# Mutating an antibody Fv against a Ralstonia immunity protein 30 domain-containing protein

Target sequence, possibly a single domain of the protein: MRWRLAYGMRVASIDKMASISKCGRNCKSLFDKTRTPFPASLRSNEMTTGNLEILLEKLRKAVTEEASVAAIDAALFSLSSYHSPQSIEVMLGLLDDSFDADEGMFSLIHAAEAFDDSVYVEHMLVALPSLKNKAPKWSSIIMMRAINNQTTRDALVKAVRAAGPEVKQAVMWLCEKINQRSVEFVSKTLPVMLAAK

Starting Fv: VH: QVQLVQSGAEVKKPGASVKVSCKASGYTFTSYKIHWVRQAPGQGLEWMGYIYPLIDYTSYHQNFKDRVTMTRDTSISTAYMELSRLRSDDTAVYYCAREIYSDGRSYGFGIWGQGTTVTVSS VL: DIVMSQSPSSLSASVGDRVTITCKSSQSLDFWGDGDSDLAWYQQKPGKSPKLLIYWNSKLHSGVPDRFSGSGSGTDFTLTISSLQPEDFATYYCQQSLLGTTFGQGTKLEIK

Co-folded model of the target and the binder:
């Protein structure tokens, strides 16, 4: 079951809109600017650094304590007006291979991927060395999604080339596992692996 | 029928090189990884690396990285493994093997060549 | 490299016996998180190329008799032959395919 999602990510990453639609709930609406306006109190002076940390803590509890997709989606909706890149590492850092509902994990991933590719891949790479150890399944899924999408892959190559040794080692380790598993990815991982040398 | 047919036995002196061929038939040669595995007399299987013929991509085991070259000729559906600076402990049967896939996922070496005996002696 | 250790190195058994061969890896082979470990089993008869038996730990390759089965998870894996036949005299290898490829050292099965 979860393996079909990993292989389907290759197809879904080629069509990010289809992946968002597959979430089938508030994931798409959290980041669609045609949605119902945010409450006025969230658009005003309450968008401070302190408010961001409160919302990030709400997200952490939604994953770790409530463990519900609805709570995760609600927390992500509250965060959407901040558009703060530091949220990316928190979202990815909450990925958990043991979480029962994959939809909750995809909500985190889609929220992080909503940032511009260069911003997303930069923060993804910062998280990756730790994430590959604590959530190896989800770390490979986000890597495969980034590699499978051409514009994200190009941004990833640039970011990896500039990265430090620990990040390059994590990237190489994941790409080798992806190539071992999927012949179709060998052509796509090659430029990323060259950048990690 | 899917087949891998290897070149014949070789006798070499230490310091020489050997190039073993593996001719594929019955499938689209460029779409499948070809692995090379050797087996010294009375010993187990030792993986050497693979080539992905579509893009001429190679991945070598660290023990062979400095001495092995894997190539292919897509016009005749043939993979090659060349091992240089031969030593007596390179005496082995050398196999080529093809991966098999389900939905693009590799799940093992389902097709093997017949093996090529390489003897390195003074 | 991920080290693959097989046990026993050799064994003798009679036709009809149930035979088990174990394989331990130095790292978990359950990286992809679906119970389909990156582990395969091969049979090799004298003078012949290896033959794939089991892939993803427990999946029987096409044409392999159902007396062969694979089980285990994480770092500990077992090949079982439920009722040994004369044609099962061979050497058996486990293989990890998670990080590069490593074979176990082999288990030689001799029929009494």
């Amino acid at each position: 079951m979860r393996w079909r999602l990993a292989y389907g990510m290759r197809v879904a990453s080629i069509d990010k809109m289809a992946s968002i639609s597959k979430c089938g709930r508030n994931c798409k609406s959290l980041f669609d600017k045609t949605r119902t306006p945010f409450p006025a109190s969230l658009r005003s002076n309450e968008m401070t650094t302190g408010n961001l940390e409160i919302l990030l803590e709400k997200l952490r509890k939604a994953v770790t304590e409530e463990a519900s997709v609805a709570a995760i989606d609600a927390a992500l909706f509250s965060l959407s007006s901040y558009h703060s890149p530091q949220s990316i590492e928190v979202m990815l850092g909450l990925l958990d291979d043991s979480f029962d509902a994959d939809e909750g994990m995809f909500s985190l991933i889609h929220a992080a991927e909503a940032f511009d590719d260069s911003v997303y891949v930069e923060h993804m790479l910062v998280a990756l060395p730790s994430l590959k150890n604590k959530a190896p399944k989800w770390s490979s899924i986000i890597m495969m999604r980034a590699i499978n999408n051409q514009t994200t892959r190009d941004a990833l190559v640039k970011a990896v080339r500039a990265a430090g040794p620990e990040v390059k080692q994590a990237v190489m380790w994941l790409c080798e596992k992806i190539n071992q598993r999927s012949v179709e990815f060998v052509s796509k991982t090659l430029p990323v692996m060259l950048a990690a040398k | 029928q899917v087949q891998l047919v290897q070149s014949g036995a070789e006798v070499k002196k230490p310091g020489a090189s050997v190039k073993v061929s593996c001719k594929a038939s019955g499938y689209t040669f460029t779409s499948y990884k070809i692995h090379w595995v050797r087996q010294a007399p009375g010993q187990g299987l030792e993986w050497m690396g693979y080539i992905y013929p579509l893009i001429d991509y190679t991945s070598y085991h660290q023990n062979f990285k400095d001495r092995v070259t894997m190539t292919r000729d897509t016009s005749i559906s043939t993979a090659y493994m060349e091992l240089s600076r031969l030593r007596s402990d390179d005496t082995a049967v050398y196999y080529c093997a093809r991966e098999i896939y389900s939905d693009g996922r590799s799940y093992g070496f389902g097709i093997w060549g017949q093996g090529t005996t390489v003897t390195v002696s003074s | 490299d991920i080290v693959m250790s097989q046990s026993p190195s050799s064994l003798s058994a009679s036709v009809g016996d149930r035979v088990t061969i174990t394989c331990k890896s130095s790292q978990s082979l359950d990286f992809w998180g679906d119970g389909d470990s990156d582990l395969a089993w091969y049979q090799q008869k004298p003078g012949k190329s290896p033959k794939l038996l089991i892939y993803w730990n427990s999946k029987l390759h096409s044409g392999v008799p159902d007396r062969f089965s694979g089980s285990g998870s994480g770092t500990d894996f077992t090949l079982t032959i439920s009722s040994l036949q004369p044609e099962d005299f061979a050497t058996y290898y486990c293989q990890q395919s998670l990080l590069g490829t490593t074979f176990g050292q082999g288990t030689k099965l001799e029929i009494k």

The site on this Ralstonia protein was mostly helical, running from W173 to L190 and taking in P136 and S140. In the starting complex, light F31 and light W32 of CDR-L1 lay against target S140 and K177, with the former also reaching P136 and W173 and the latter I178 and R181. CDR-H3 paired its backbone with that of target R181 and V183, while CDR-H2 covered the nonpolar V183, V186 and L190.

Every structure and effect described here was computed rather than measured. Binder residues are marked heavy or light, and unmarked residues belong to the target. Numbering is sequential along each chain and follows no antibody scheme. Each step was made from, and compared with, the best design so far, called the reference.

## Step 1: light W32F/T101Y

Light W32F/T101Y was predicted to be harmful. The smaller ring at light 32 kept R181 but left S140, K177 and I178 for W3 and Y7. Light Y101 formed a hydrogen bond to Q180, which the threonine had only grazed. The binder shifted, moving heavy K33 from N179 toward E176 and heavy Y52 from V183 to M193. Loss of the tryptophan's packing was a plausible cause, though the two mutations were not separated. The starting design remained the reference.

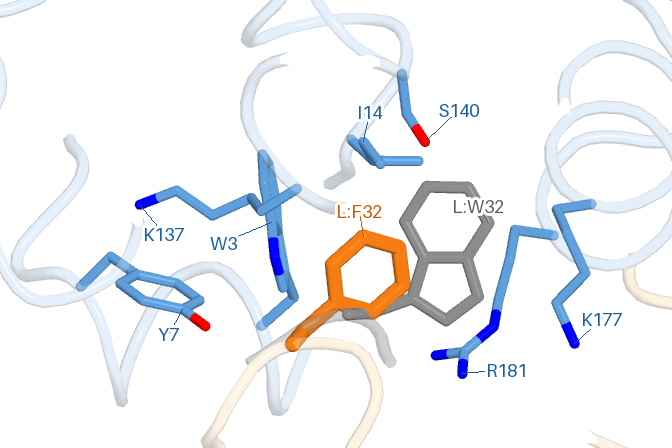
Light W32F is shown with the old side chain in gray, the new one in orange and target residues, including W3, Y7, S140, K177 and R181, in blue. Only one of the repeated predictions is pictured each time, with dashes for its possible hydrogen bonds; the text goes by what most predictions agree on, which may be fewer bonds.

## Step 2: heavy K33H, light N57G

With heavy K33H and light N57G, predicted binding was improved. Like the lysine, the histidine hydrogen-bonded to the N179 backbone and rested against V183. Light 57 had no lasting contact before or after, and heavy G104 moved its backbone hydrogen bond from V183 to S182. These small differences did not explain the gain or assign it to either mutation. Both were carried forward.

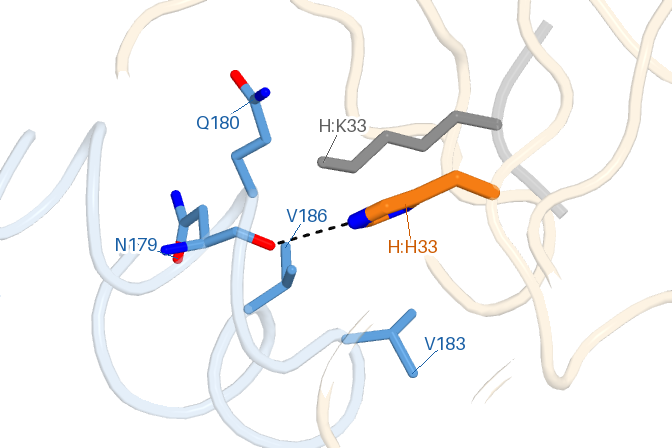
Heavy K33H is shown beside target N179, Q180, V183 and V186.

## Step 3: heavy D103N, light W32E

Heavy D103N with light W32E was predicted to be severely damaging. The variant could not be placed reliably on the target, so its contacts were unknown. Heavy D103 had made no stable contact, whereas light W32 had covered S140, K177, I178 and R181. A glutamate might seem suited to the two basic residues, but their long aliphatic stems probably favored a broad ring. Neither mutation was kept.

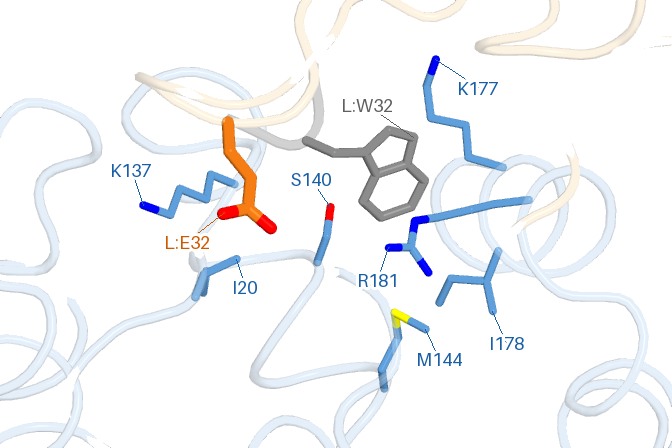
Light W32E is shown with the variant laid onto the earlier design's pose, near target S140, K177, I178 and R181.

## Step 4: light L98F

Light L98F was predicted to be helpful. The leucine had only brushed K177 and Q180. The phenylalanine lay against W173 and made backbone hydrogen bonds to W173 and K177. The binder also settled differently: heavy H33 left N179 and V183 to pack and hydrogen-bond with E176, heavy Y50 bonded to the same glutamate, and heavy Y52 left V183. The gain belonged to this one mutation, though it may have arisen as much from the new pose as from the aromatic contact. The variant became the reference.

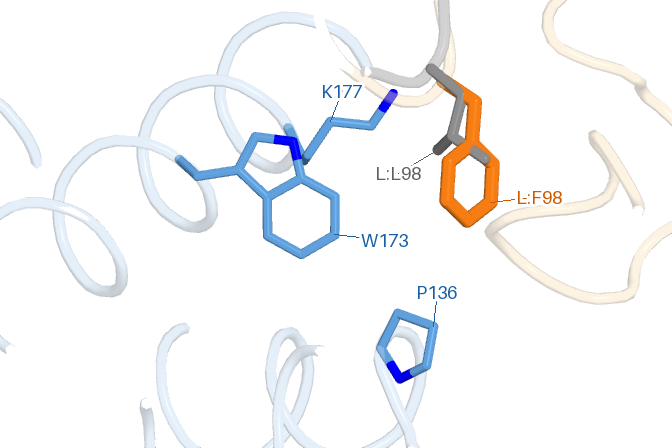
Light L98F is shown with the old binder laid onto the new pose, near target P136, W173 and K177.

## Step 5: heavy Y52F/E99Y

After heavy Y52F/E99Y, predicted binding was greatly reduced. Heavy 52 moved from M193 to V186, and heavy Y99 pressed against Q180, which the glutamate had scarcely reached. The accompanying shift cost the backbone pairing of heavy G104 with V183, the packing of heavy R105 against R181 and the hydrogen bond from light F98 to W173. A bulky residue at heavy 99 may have displaced CDR-H3, but the missing hydroxyl at heavy 52 could also have mattered. The reference stood.

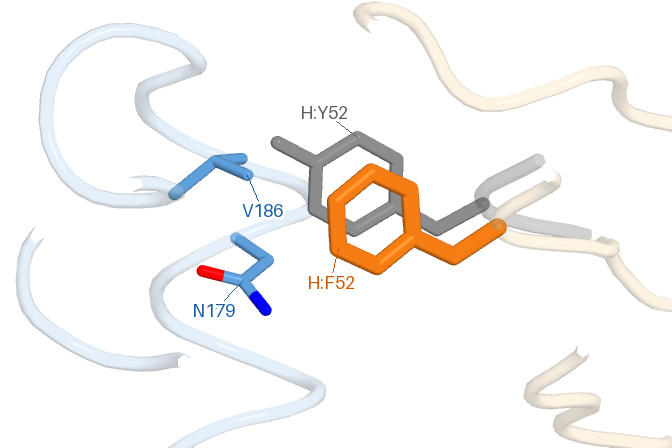
Heavy Y52F is shown with the old binder laid onto the new pose, near target N179 and V186.

## Step 6: light W32F

On its own, light W32F was predicted to be very harmful. The tryptophan had contacted S140, K177 and R181, and with phenylalanine no dependable pose emerged. An aromatic ring as such was therefore not enough in this background, suggesting that the larger indole surface helped seat the binder. The tryptophan was retained.

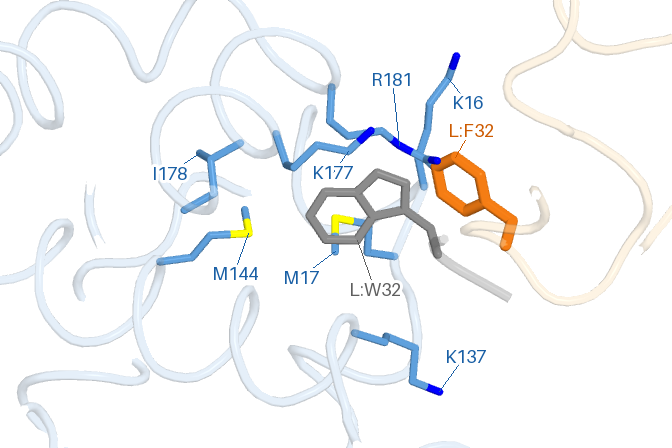
Light W32F is shown with the variant laid onto the earlier design's pose, near target M144, K177, I178 and R181.

## Step 7: heavy R105K, light F31S

Heavy R105K and light F31S together were predicted to be highly damaging. The arginine had lain along R181 despite their shared charge, while the lysine ended up near another positive residue, R10. Light S31 exchanged the phenylalanine's packing with P136, S140, W173 and K177 for a hydrogen bond to R181. In the altered pose, light D38 also formed a salt bridge with R181. The new polar contacts apparently could not replace the lost packing, and the pair was dropped.

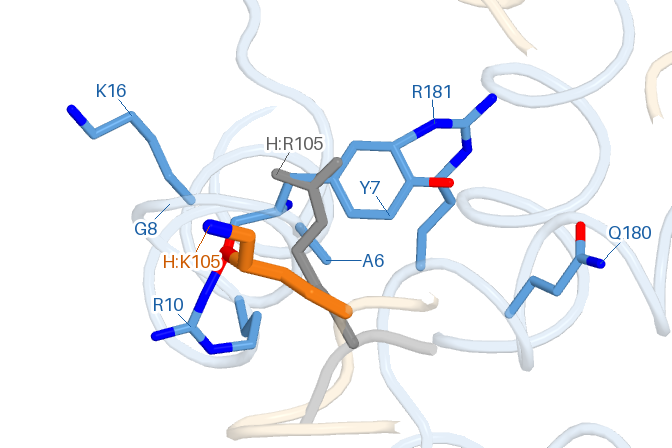
Heavy R105K is shown among target residues including Y7, R10, Q180 and R181.

## Step 8: light S97D/L99D

Light S97D/L99D was predicted to be advantageous. Light 97 kept its backbone hydrogen bond to K177, and light D99 stayed against W173 while adding a hydrogen bond to it. Meanwhile, light F98 lost its bond to W173, light W32 left K177, and heavy Y101 left V183. A carboxylate can accept a hydrogen bond from an indole, and extra negative charge may have suited the nearby K177, although neither aspartate was tested alone. Both entered the reference.

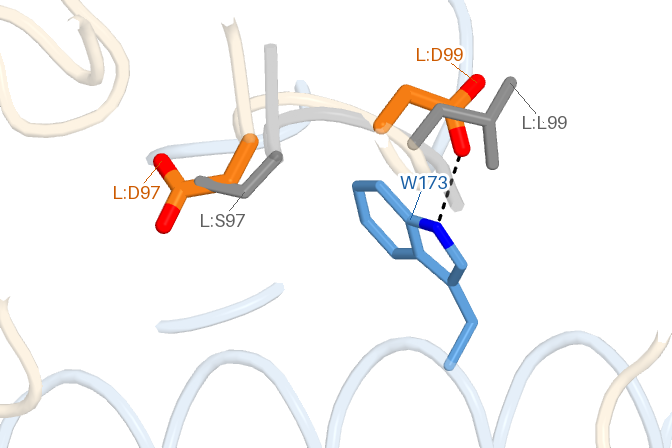
Light S97D/L99D is shown with target W173.

## Step 9: heavy Y52F, light W32I

Heavy Y52F plus light W32I left predicted binding sharply reduced. Heavy 52 touched M193 with or without its hydroxyl. Light W32 had by now been lying against I14, S140, M144 and R181, and the isoleucine gave these up for W3. The binder moved, bringing light F31 and light D38 to R181. The contacts pointed to the short, branched isoleucine as the likelier cause, without clearing heavy Y52F. Neither was adopted.

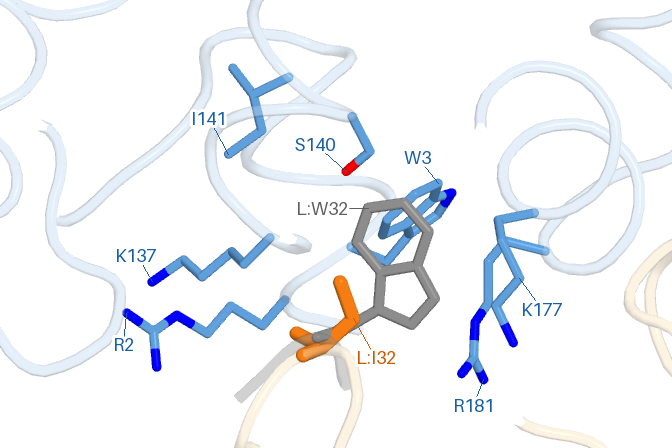
Light W32I is shown with target residues including W3, S140, K177 and R181.

## Step 10: heavy S106L, light W32F

The combination of heavy S106L and light W32F was predicted to be tolerated, with about no net change. Heavy L106 preserved the backbone pairing with Q180 and added packing against Q180 and V183. Light F32 held R181 and picked up K177, but lost I14, S140 and M144. Elsewhere, heavy E99 bonded to Q180, heavy Y101 returned to V183, and light D36 formed a salt bridge with R181. These additions may have offset the smaller ring, though the background also differed from that of step 6. The reference was not replaced.

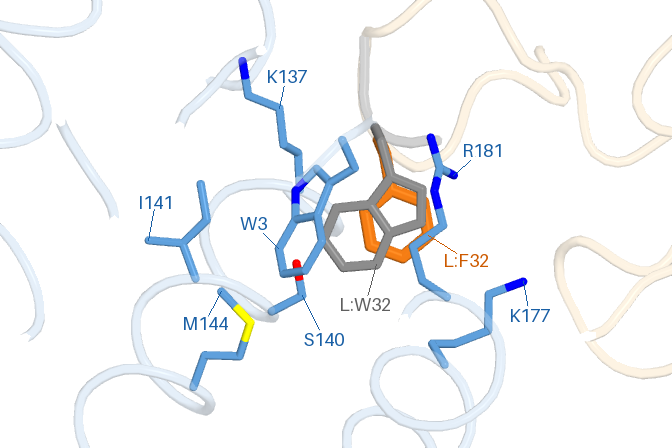
Light W32F is shown with target residues including S140, M144, K177 and R181.

## Step 11: heavy H33Y

With heavy H33Y, predicted binding was reduced. The histidine had both touched E176 and hydrogen-bonded to it, whereas the tyrosine kept only the packing. That bond was the likely difference, perhaps because the longer side chain put its donor out of position. Histidine stayed.

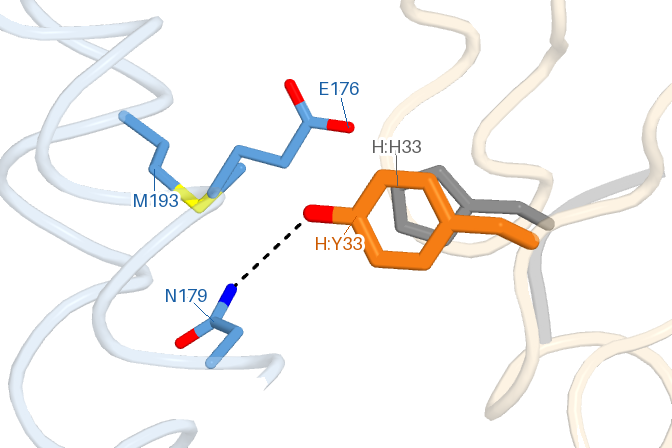
Heavy H33Y is shown beside target E176, N179 and M193.

## Step 12: light D38L/H61D

Light D38L/H61D was predicted to be harmless but brought no clear gain. The leucine gave up a salt bridge with K177 and only skimmed K177 and Q180. Light 61 had no steady contact in either form, and heavy Y101 regained V183. The salt bridge thus seemed dispensable, at least in this combination. The mutations were not carried forward.

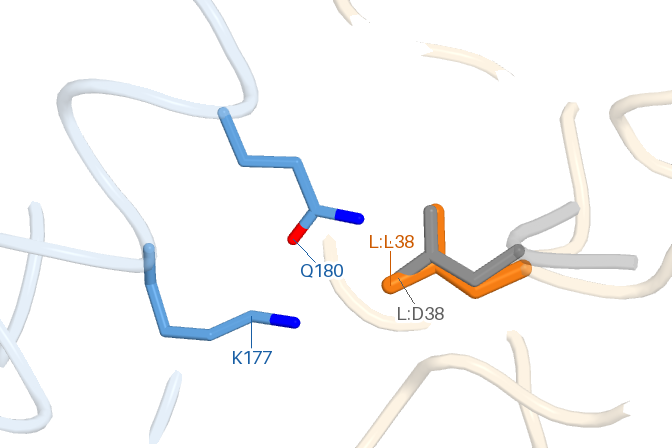
Light D38L is shown beside target K177 and Q180.

## Step 13: heavy R105D

Heavy R105D was predicted to be strongly damaging. Reversing the charge next to R181 might have produced a salt bridge, but the aspartate instead hydrogen-bonded to the backbone of M1, R2 and W3. As the pose changed, heavy G104 lost its pairing with V183, and light W32 left I14 and M144 for W3. Arginines can stack through their flat guanidinium groups, and such packing may have outweighed the repulsion, consistent with the lysine result in step 7. The reference kept its arginine.

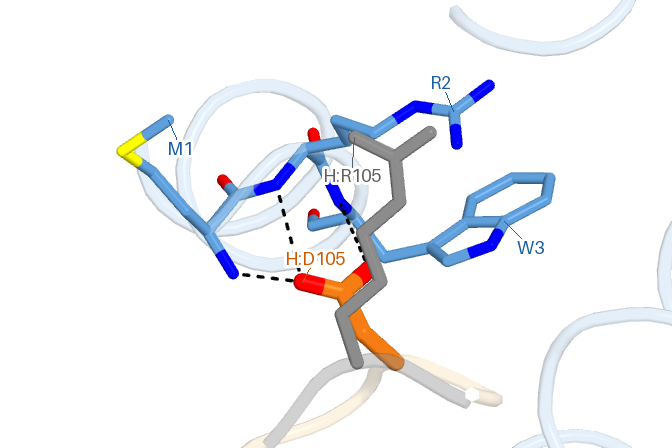
Heavy R105D is shown with the old binder laid onto the new pose, near target M1, R2 and W3.

## Step 14: heavy Y101L, light W32F

For heavy Y101L with light W32F, predicted binding was much reduced. The leucine reached V183, where the reference tyrosine had no stable contact. Light F32 kept I14, S140 and R181 but traded M144 for K177. Packing was also lost between heavy H33 and E176 and between light F31 and S140. The smaller ring may again have loosened the fit, although these modest changes did not fully explain so large a drop. Both mutations were set aside.

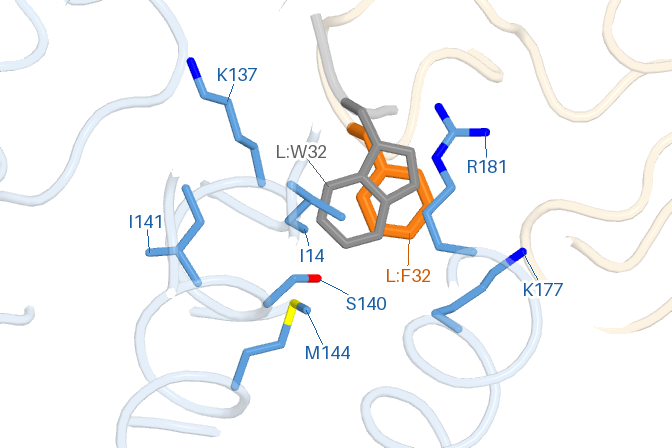
Light W32F is shown with target residues including I14, S140, M144, K177 and R181.

## The final design

The best design was the reference from step 8: VH: QVQLVQSGAEVKKPGASVKVSCKASGYTFTSYHIHWVRQAPGQGLEWMGYIYPLIDYTSYHQNFKDRVTMTRDTSISTAYMELSRLRSDDTAVYYCAREIYSDGRSYGFGIWGQGTTVTVSS VL: DIVMSQSPSSLSASVGDRVTITCKSSQSLDFWGDGDSDLAWYQQKPGKSPKLLIYWGSKLHSGVPDRFSGSGSGTDFTLTISSLQPEDFATYYCQQDFDGTTFGQGTKLEIK

It carried heavy K33H and light N57G/S97D/L98F/L99D. Its predicted binding was greatly improved over the start, and its interface was modelled with confidence.

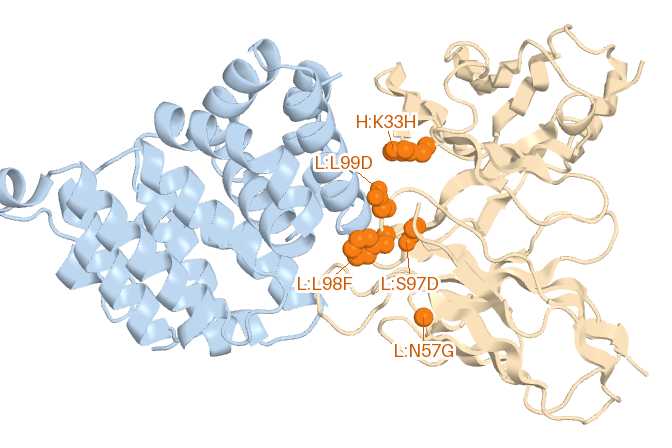
The whole final complex is shown with the target in pale blue, the binder in pale orange and the side chains that differ from the start as orange spheres.

## What the predictions favored for this target

The predictions favored large aromatics in CDR-L1: phenylalanine at light 31 against P136, S140, W173 and K177, and tryptophan at light 32 against I14, S140, M144 and R181. In CDR-L3, they favored phenylalanine at light 98 flanked by aspartates, engaging W173 and K177.

On the heavy chain, the preferred arrangement placed hydrogen-bond donors, heavy H33 and heavy Y50, at E176. Heavy R105 lay along R181, between the backbone bonds of heavy G104 to V183 and heavy S106 to Q180. Nonpolar and aromatic CDR-H2 side chains covered M172, L190, M193 and L194, though most were never varied.

The clearest changes to avoid were shrinking light W32, which was tolerated in only one combination, making heavy 105 acidic and putting tyrosine at heavy 33. Light F31S, heavy R105K and heavy Y52F were disfavored too, but were tested only alongside other mutations. Poses that drifted toward the target's N-terminal residues consistently fared worse, even when they gained hydrogen bonds or salt bridges.